Minibinder variants against the thioredoxin domain of yeast oligosaccharyltransferase subunit 3

The target is the thioredoxin domain of dolichyl-diphosphooligosaccharide--protein glycosyltransferase subunit 3 from Saccharomyces cerevisiae.

Target sequence: LKLANKSPKKIIPLKDSSFENILAPPHENAYIVALFTATAPEIGCSLCLELESEYDTIVASWFDDHPDAKSSNSDTSIFFTKVNLEDPSKTIPKAFQFFQLNNVPRLFIFKPNSPSILDHSVISISTDTGSERMKQIIQAIKQ

Starting minibinder, 85 residues: SAEEPARRRKKILNGLADKYQKGEFTEEDFQNMVFLVKIMVNQSLINKGIPLTKENLLKGLKEYEELFSKLGGPVAERLYEELLQ

This is the structural model for those sequences.
């Protein structure tokens, strides 16, 4: 996921033209974390708004500890991606319907060699305080 | 305020209904409408601490009566069916 190195925050946007290619297995030696969020006020997702800065912090902390985007225990890399419904009056990202999302936010992990793009893991997003939520997400990613 | 997000939601849905009435409404527009209504209702339920069940979704859809009226029978019926899957 060469695009991560070009992003200012090292979070790859999941565009309609690219999200399937980015997330679909195989992705050579890479786990991919994907945040599906909606910060548009019309949606009314207060947790999405809180998570916006928390996800940025998690990603920044990860790359401070892993400058090459590689996990601490292997040659396997971890890349971070996001798709955000910012303005529902314009276009709605196709990824939301592709994964049949019923609510936001959702946080998925895609393994390098899973059988399909639909065979992903889900990271639970707690309603606890922001610091505890970030710790839980970081711990789930490390595993 | 809470009234501003509701006004923006209504404007978006009225825009889709207007597109339908002009004969410019595509299948993609319909699927986007299904997604938007479902997400907006479910997030309202979450904000109120109400479980996400089909019964509660149905109750939440009462706020969208104007949209269903503008779409008319067959399209409104299809919208209900897609939302309750």
């Amino acid at each position: 996921l060469k695009l991560a190195n070009k992003s200012p925050k090292k979070i790859i946007p999941l565009k309609d033209s690219s999200f399937e290619n980015i997330l679909a297995p195989p992705h050579e030696n890479a786990y991919i974390v994907a945040l599906f969020t909606a910060t548009a006020p019309e949606i009314g997702c207060s947790l999405c708004l809180e998570l916006e800065s928390e996800y940025d912090t998690i990603v920044a902390s990860w790359f401070d500890d892993h400058p090459d985007a590689k996990s601490s225990n292997s040659d396997t890399s971890i890349f971070f991606t996001k798709v955000n419904l910012e303005d529902p009056s314009k276009t709605i990202p196709k990824a939301f319907q592709f994964f049949q999302l019923n609510n936001v936010p959702r946080l998925f992990i895609f393994k390098p060699n899973s059988p399909s793009i639909l065979d992903h893991s889900v990271i639970s997003i707690s309603t606890d305080t922001g610091s505890e939520r970030m710790k839980q997400i970081i711990q789930a990613i490390k595993q | 305020s809470a009234e501003e997000p509701a006004r923006r939601r209504k404007k978006i849905l009225n825009g889709l209904a207007d597109k339908y009435q002009k004969g410019e409404f595509t299948e993609e527009d319909f699927q986007n409408m299904v997604f938007l209504v479902k997400i907006m209702v479910n997030q309202s339920l979450i904000n109120k601490g109400i479980p996400l069940t089909k019964e509660n979704l149905l109750k939440g859809l009462k706020e969208y009566e104007e949209l269903f009226s503008k779409l008319g029978g067959p399209v409104a019926e299809r919208l209900y069916e897609e939302l309750l899957q």

The site consists largely of loops, around target Glu42 to Cys45, Pro88 to Gln97 and Gln100 to Val104. The binder faces it with its first two helices. All structures and binding outcomes here are computed predictions, not measurements. Each variant is made from the working design, the best so far, beginning with the starting sequence.

Relative to the working design, N32V with I39Y greatly weakens the predicted association. Binder Asn32 originally rests on target Ile92, and binder Ile39 sits among target Ile43, Asn102 and Asn103. Tyrosine may be too bulky there, but the variant cannot be placed reliably, so the cause remains uncertain.

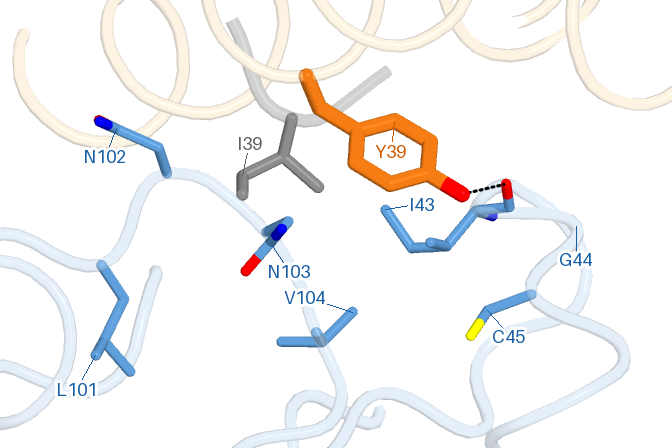
I39Y, with the old side chain gray, the new one orange, and target residues including Ile43, Asn102 and Asn103 blue. Here and below, any dashes link polar atoms that lie close in one sampled model; a bond that most other predictions lack is treated as absent in the text.

The N42G and N47E variant performs worse than the working design in the prediction. Binder Gly42 lacks the side chain that hydrogen-bonded to the target Asn102 backbone, and binder Lys38 also lets go of that residue. Binder position 47 trades a bond to target Gly44 for bonds to target Ser46. The lost hold on Asn102 is a plausible cost.

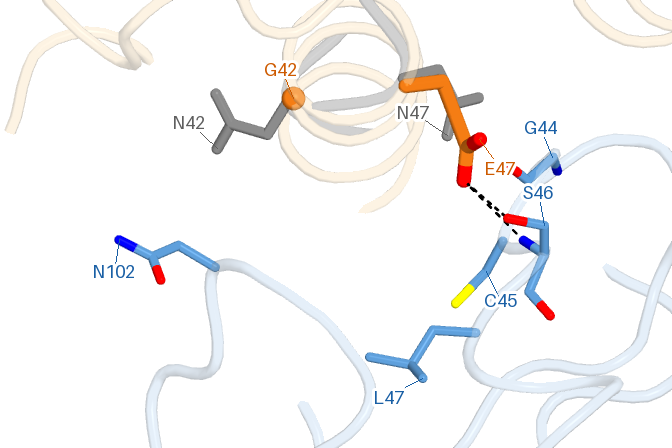
N47E and N42G beside target Gly44, Ser46 and Asn102.

Judged against the working design, P5I with I12V confers about the same predicted binding and is not kept. Binder Ile5 reaches target Gly44, where proline only grazed the surface. The shorter binder Val12 keeps target Glu42 and Pro88 but loses Ser89. Gains and losses may cancel.

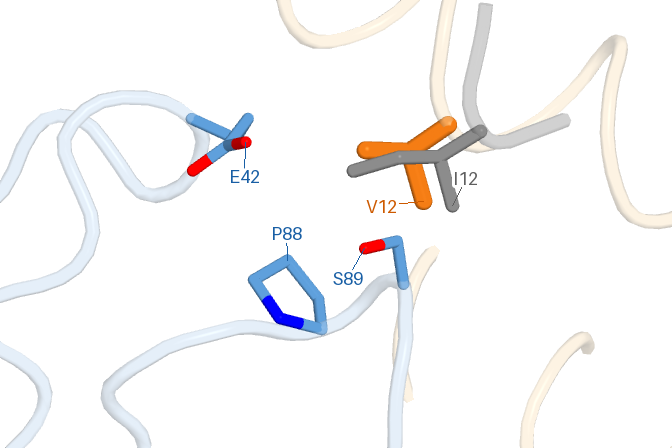
I12V near target Glu42, Pro88 and Ser89.

With R8H, N32F and Q43L, the complex is predicted to hold far less tightly. The original binder residues touch target Glu42, Ile92 and the Ile43, Cys45 and Val104 cluster, respectively. Leucine cannot reproduce glutamine's side-chain hydrogen bond to the Val104 backbone, but without a trustworthy structure no single mutation can be blamed.

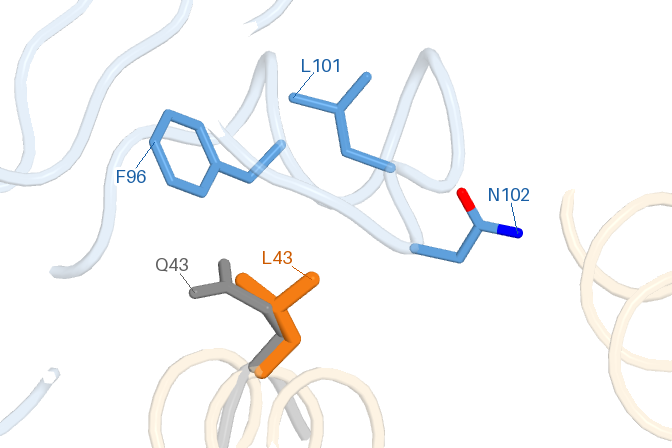
Q43L near target Phe96, Leu101 and Asn102, with the old binder laid onto the new pose.

The model estimates that F35M with I39Q leaves binding essentially unchanged, and the working design stays. Binder Met35 keeps phenylalanine's contacts with target Ile92 and Phe96 and adds Gln97. Binder Gln39 gives up target Asn102 but reaches Phe96 and bonds to the Leu101 backbone. An aromatic ring appears dispensable at position 35.

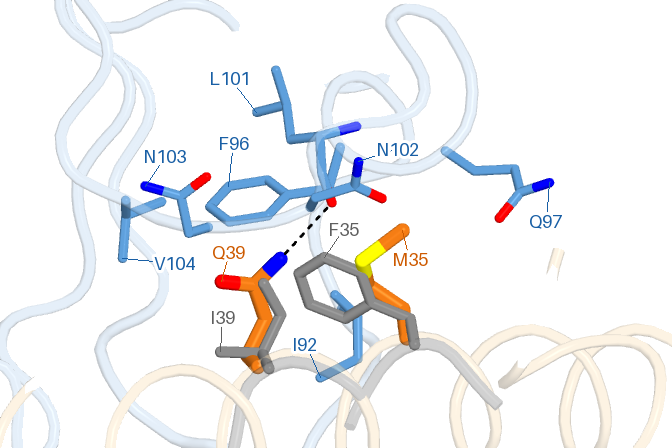
I39Q and F35M among target Ile92, Phe96, Gln97 and Leu101.

Together, R8N, N32Y and I46N are predicted to make a poorer binder. All three add hydrogen bonds: binder Asn8 to target Glu42, binder Tyr32 to the target backbone at Pro88 and Lys90, and binder Asn46 to target Asn103. However, binder Leu36 comes off target Pro88 and Ile92. Polar bonds, which compete with water, may not repay that lost nonpolar packing.

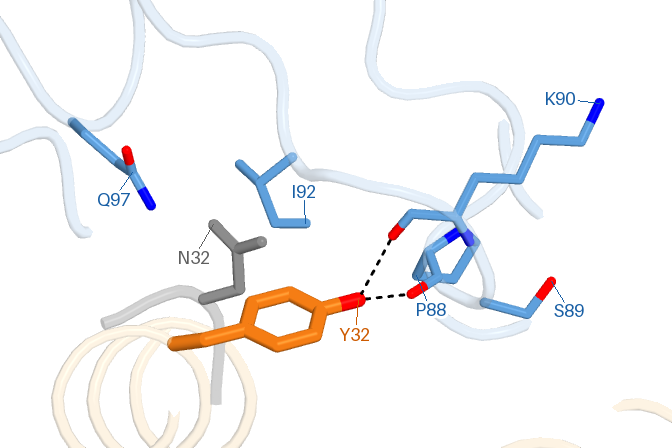
N32Y beside target Pro88, Lys90 and Ile92.

Q31N with N47E slightly strengthens the predicted association. Binder position 31 keeps its backbone hydrogen bond to target Gln97. Binder Glu47 exchanges the bond to target Gly44 for bonds to both the backbone and side chain of target Ser46, and binder Ile46 settles on target Asn103. Both mutations enter the working design. Since N47E is tolerated here, N42G looks the likelier liability in the earlier pair.

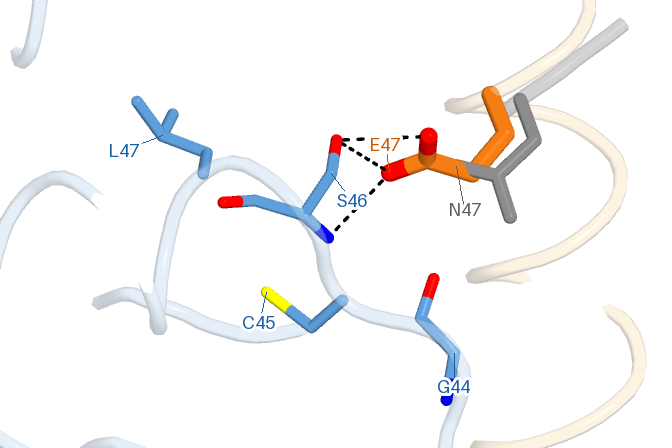
N47E beside target Gly44, Cys45, Ser46 and Leu47.

The R8K and E77D variant is modelled on par with the working design and is set aside. Binder Lys8 lies against target Glu42 as arginine did, with the same charge. Binder position 77, in the fourth helix, makes no lasting target contact with either acid.

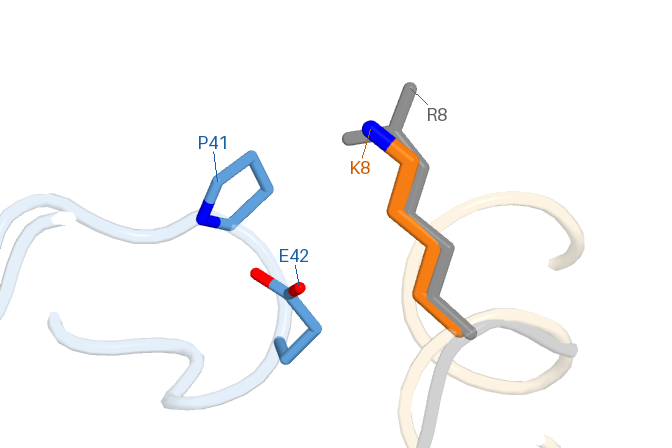
R8K next to target Pro41 and Glu42.

Judged against the working design, R8M, I12V and K38F confer diminished predicted binding. Binder Met8 keeps target Glu42 and adds Pro41, binder Val12 again loses target Ser89, and binder Phe38 stays against target Asn102. Elsewhere, the backbone bond from binder Asn31 to target Gln97 disappears. Several small losses may add up.

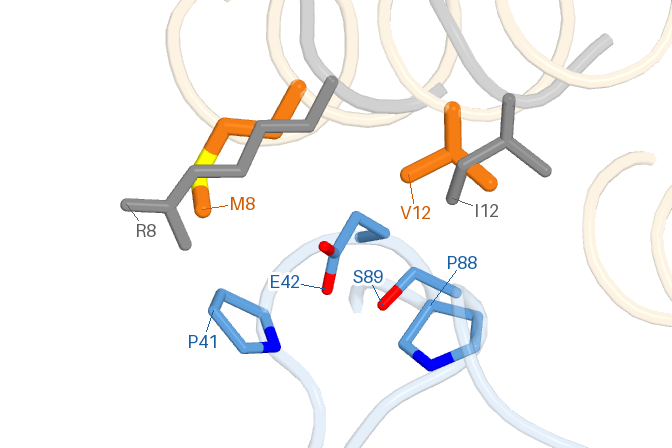
I12V and R8M with target Pro41, Glu42, Pro88 and Ser89.

The F35N and M40W variant is expected to bind less tightly than the working design. Binder Trp40 retains target Ile43 and adds a bond to the Glu42 backbone. Binder Asn35, however, leaves target Ile92 and Phe96 and touches only Gln97. A small polar residue probably suits this hydrophobic patch poorly, though the tryptophan could also contribute.

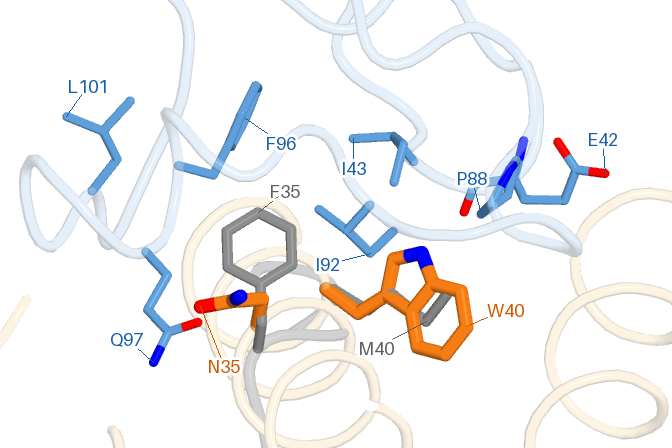
F35N and M40W with target Glu42, Ile43, Ile92 and Phe96.

The model estimates that I39Q with E47H diminishes binding. Binder Gln39 bonds to the target backbone at Asn102 and Val104 but leaves Ile43. Binder His47 loses the bonds to target Ser46 without replacing them, and binder Asn42 loses its bond to target Asn102. I39Q was tolerated alongside F35M, so suspicion falls more on the histidine.

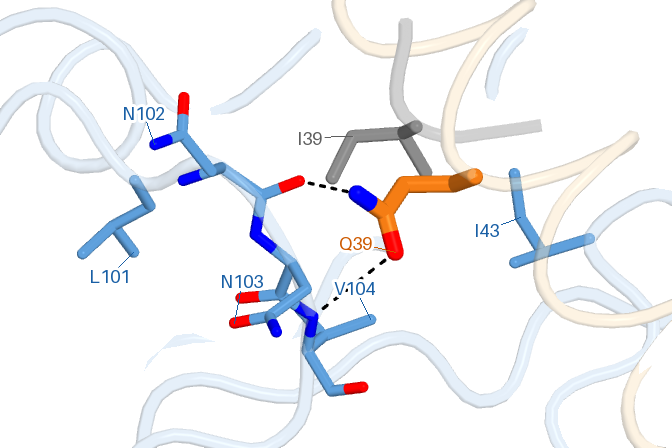
I39Q among target Ile43, Asn102, Asn103 and Val104.

R8I with M40Y is predicted to make a better binder, and both mutations are carried forward. The partners stay the same, with binder Ile8 on target Glu42 and binder Tyr40 on target Ile43. Around them, binder Pro5, Phe35 and Gln43 gain contact with target Glu42, Leu85 and Asn103, respectively. The helices may be seating more snugly, but the two mutations' shares cannot be separated.

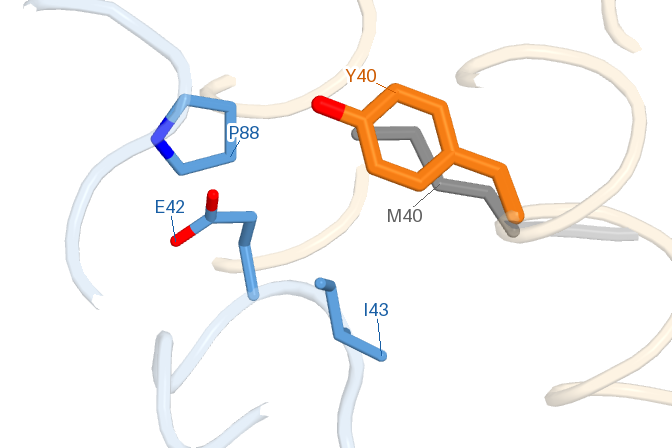
M40Y beside target Glu42, Ile43 and Pro88.

Relative to this working design, I8N, L36Q and K38Q weaken the predicted association. Binder Asn8 adds a hydrogen bond to target Glu42, while binder Gln38 loses lysine's bond to target Asn102. Binder Gln36 replaces packing against target Pro88 and Ile92 with a bond to the Pro88 backbone. Again, new polar bonds seem a poor exchange for the leucine's nonpolar contact.

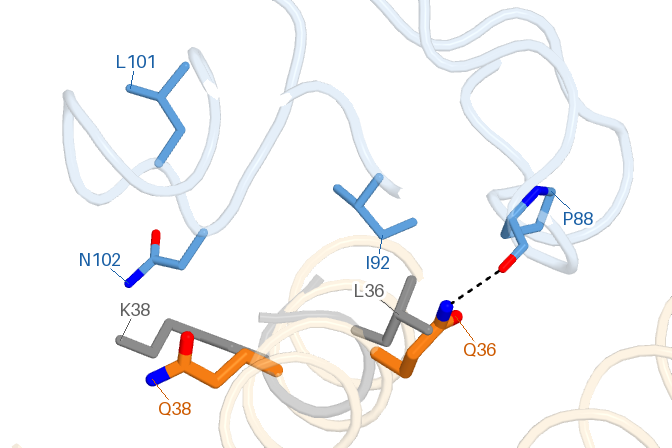
L36Q and K38Q with target Pro88, Ile92, Leu101 and Asn102.

The I12V and Q43A variant performs worse in the model. Binder Val12 loses target Glu42 this time. Binder Ala43 only brushes target Ile43, whereas glutamine also reached Asn103 and Val104 and bonded to the Val104 backbone. Shortening both side chains probably leaves the interface underfilled.

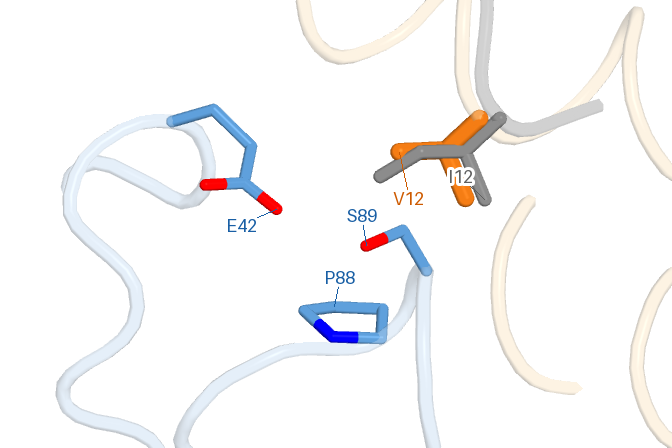
I12V facing target Glu42, Pro88 and Ser89.

Judged against the working design, P5R with Q43V confers greatly diminished predicted binding. Binder Arg5 keeps target Glu42 and adds Pro41. Binder Val43 touches target Ile43 and Cys45 but loses Asn103 and Val104, hydrogen bond included. Short, beta-branched valine may suit this helical position poorly, although the contacts alone do not explain the size of the drop.

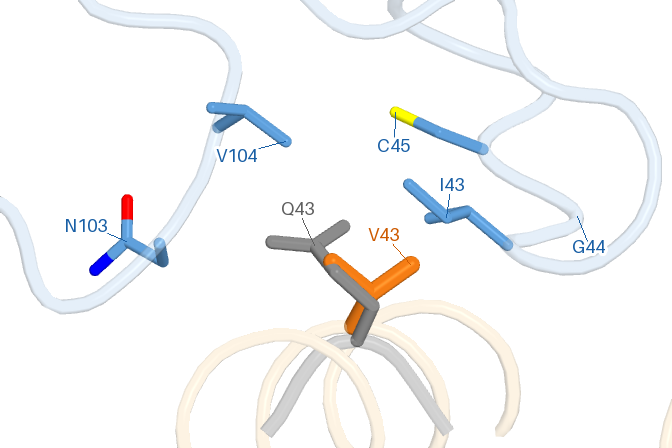
Q43V among target Ile43, Cys45, Asn103 and Val104.

With R9N, E28R and N31Q, the complex is predicted to hold far less tightly. Binder Asn9 preserves arginine's contacts with target Glu42, and binder Gln31 bonds to target Gln97. Binder Arg28 bonds to the target Ile92 backbone but brings a positive charge close to target Lys94, which glutamate only skirted. Repulsion is a plausible cause, as is binder Leu36 slipping off target Pro88.

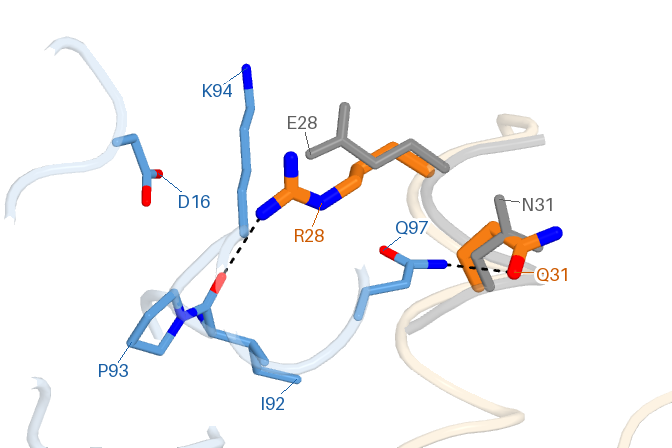
E28R and N31Q near target Ile92, Lys94 and Gln97.

The model estimates that F35V, I39L and E47N slightly boost binding, and all three join the working design. Binder Val35 keeps target Ile92 and Phe96, exchanging Leu85 for Gln97. Binder Leu39 leaves target Ile43 and gains Phe96 and Val104. Binder Asn47 bonds to the target Gly44 backbone in place of Ser46. Meanwhile, binder Gln43 shifts toward target Gly44 and Cys45, giving up its Val104 bond. Shared coverage of Phe96 may underlie the small gain.

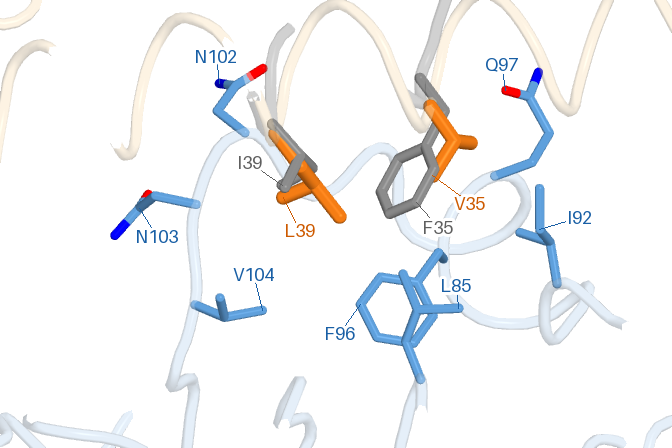
F35V and I39L with target Ile92, Phe96, Asn103 and Val104.

L39I with G73E is predicted to leave the binder about unchanged, and neither mutation is kept. Binder Ile39 swaps target Phe96 for Ile43 while retaining Asn103 and Val104. Binder position 73 has no steady contact before or after. The two isomers seem to fill position 39 comparably.

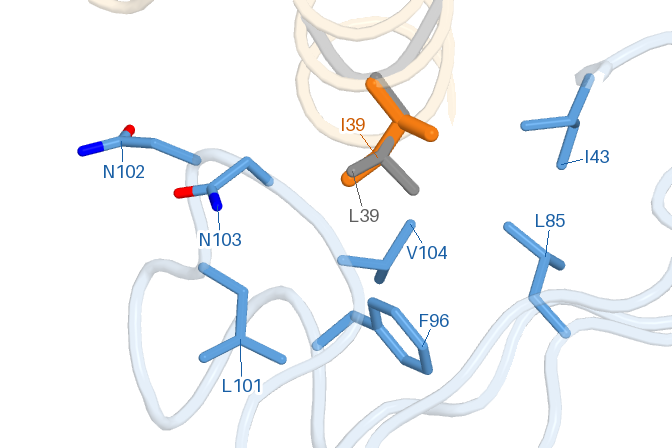
L39I among target Ile43, Phe96, Asn103 and Val104.

The best design overall carries R8I, Q31N, F35V, I39L and M40Y, with position 47 back at its original asparagine. It is predicted to bind far better than the start, and its interface is modelled with confidence.

Final sequence: SAEEPARIRKKILNGLADKYQKGEFTEEDFNNMVVLVKLYVNQSLINKGIPLTKENLLKGLKEYEELFSKLGGPVAERLYEELLQ

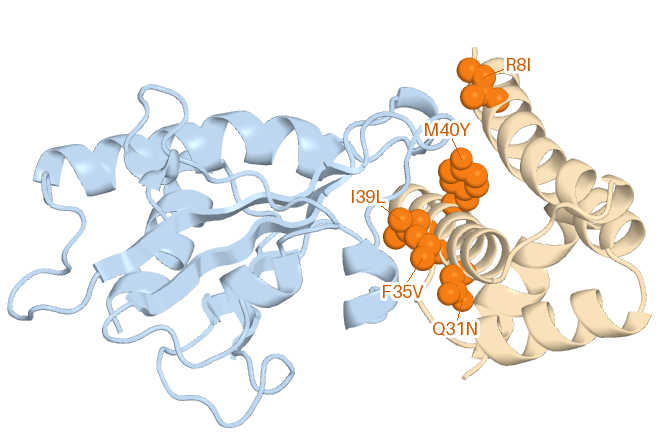
The whole final complex, with the target pale blue, the binder pale orange and the side chains that differ from the start as orange spheres.

The predictions favor a nonpolar center on the binder's second helix, though grouped mutations make each positional preference an inference. Binder position 35 covers target Ile92 and Phe96 with valine, phenylalanine or methionine, and binder Leu36 covers target Pro88 and Ile92. Leucine or isoleucine suits binder position 39, against target Asn103 and Val104. Binder Tyr40 and Ile8 are favored as a pair over target Ile43 and Glu42. In the first helix, binder Arg9 also holds target Glu42, and binder Ile12 reaches target Pro88 and Ser89.

Around that center, the predictions favor polar side chains that reach the target's loops. Binder Lys38 and Asn42 bond to target Asn102, and asparagine or glutamate at binder position 47 bonds to target Gly44 or Ser46, respectively. Glutamine is preferred at binder position 43, where every variant replacing it fares worse, even though its bond to target Val104 is dispensable.

The changes to avoid, on these predictions, are polar residues at binder positions 35 and 36, shortened side chains at 42 and 43, and probably a bulky ring at 39 or a positive charge beside target Lys94. Extra hydrogen bonds are not favored when they come at the expense of the central packing.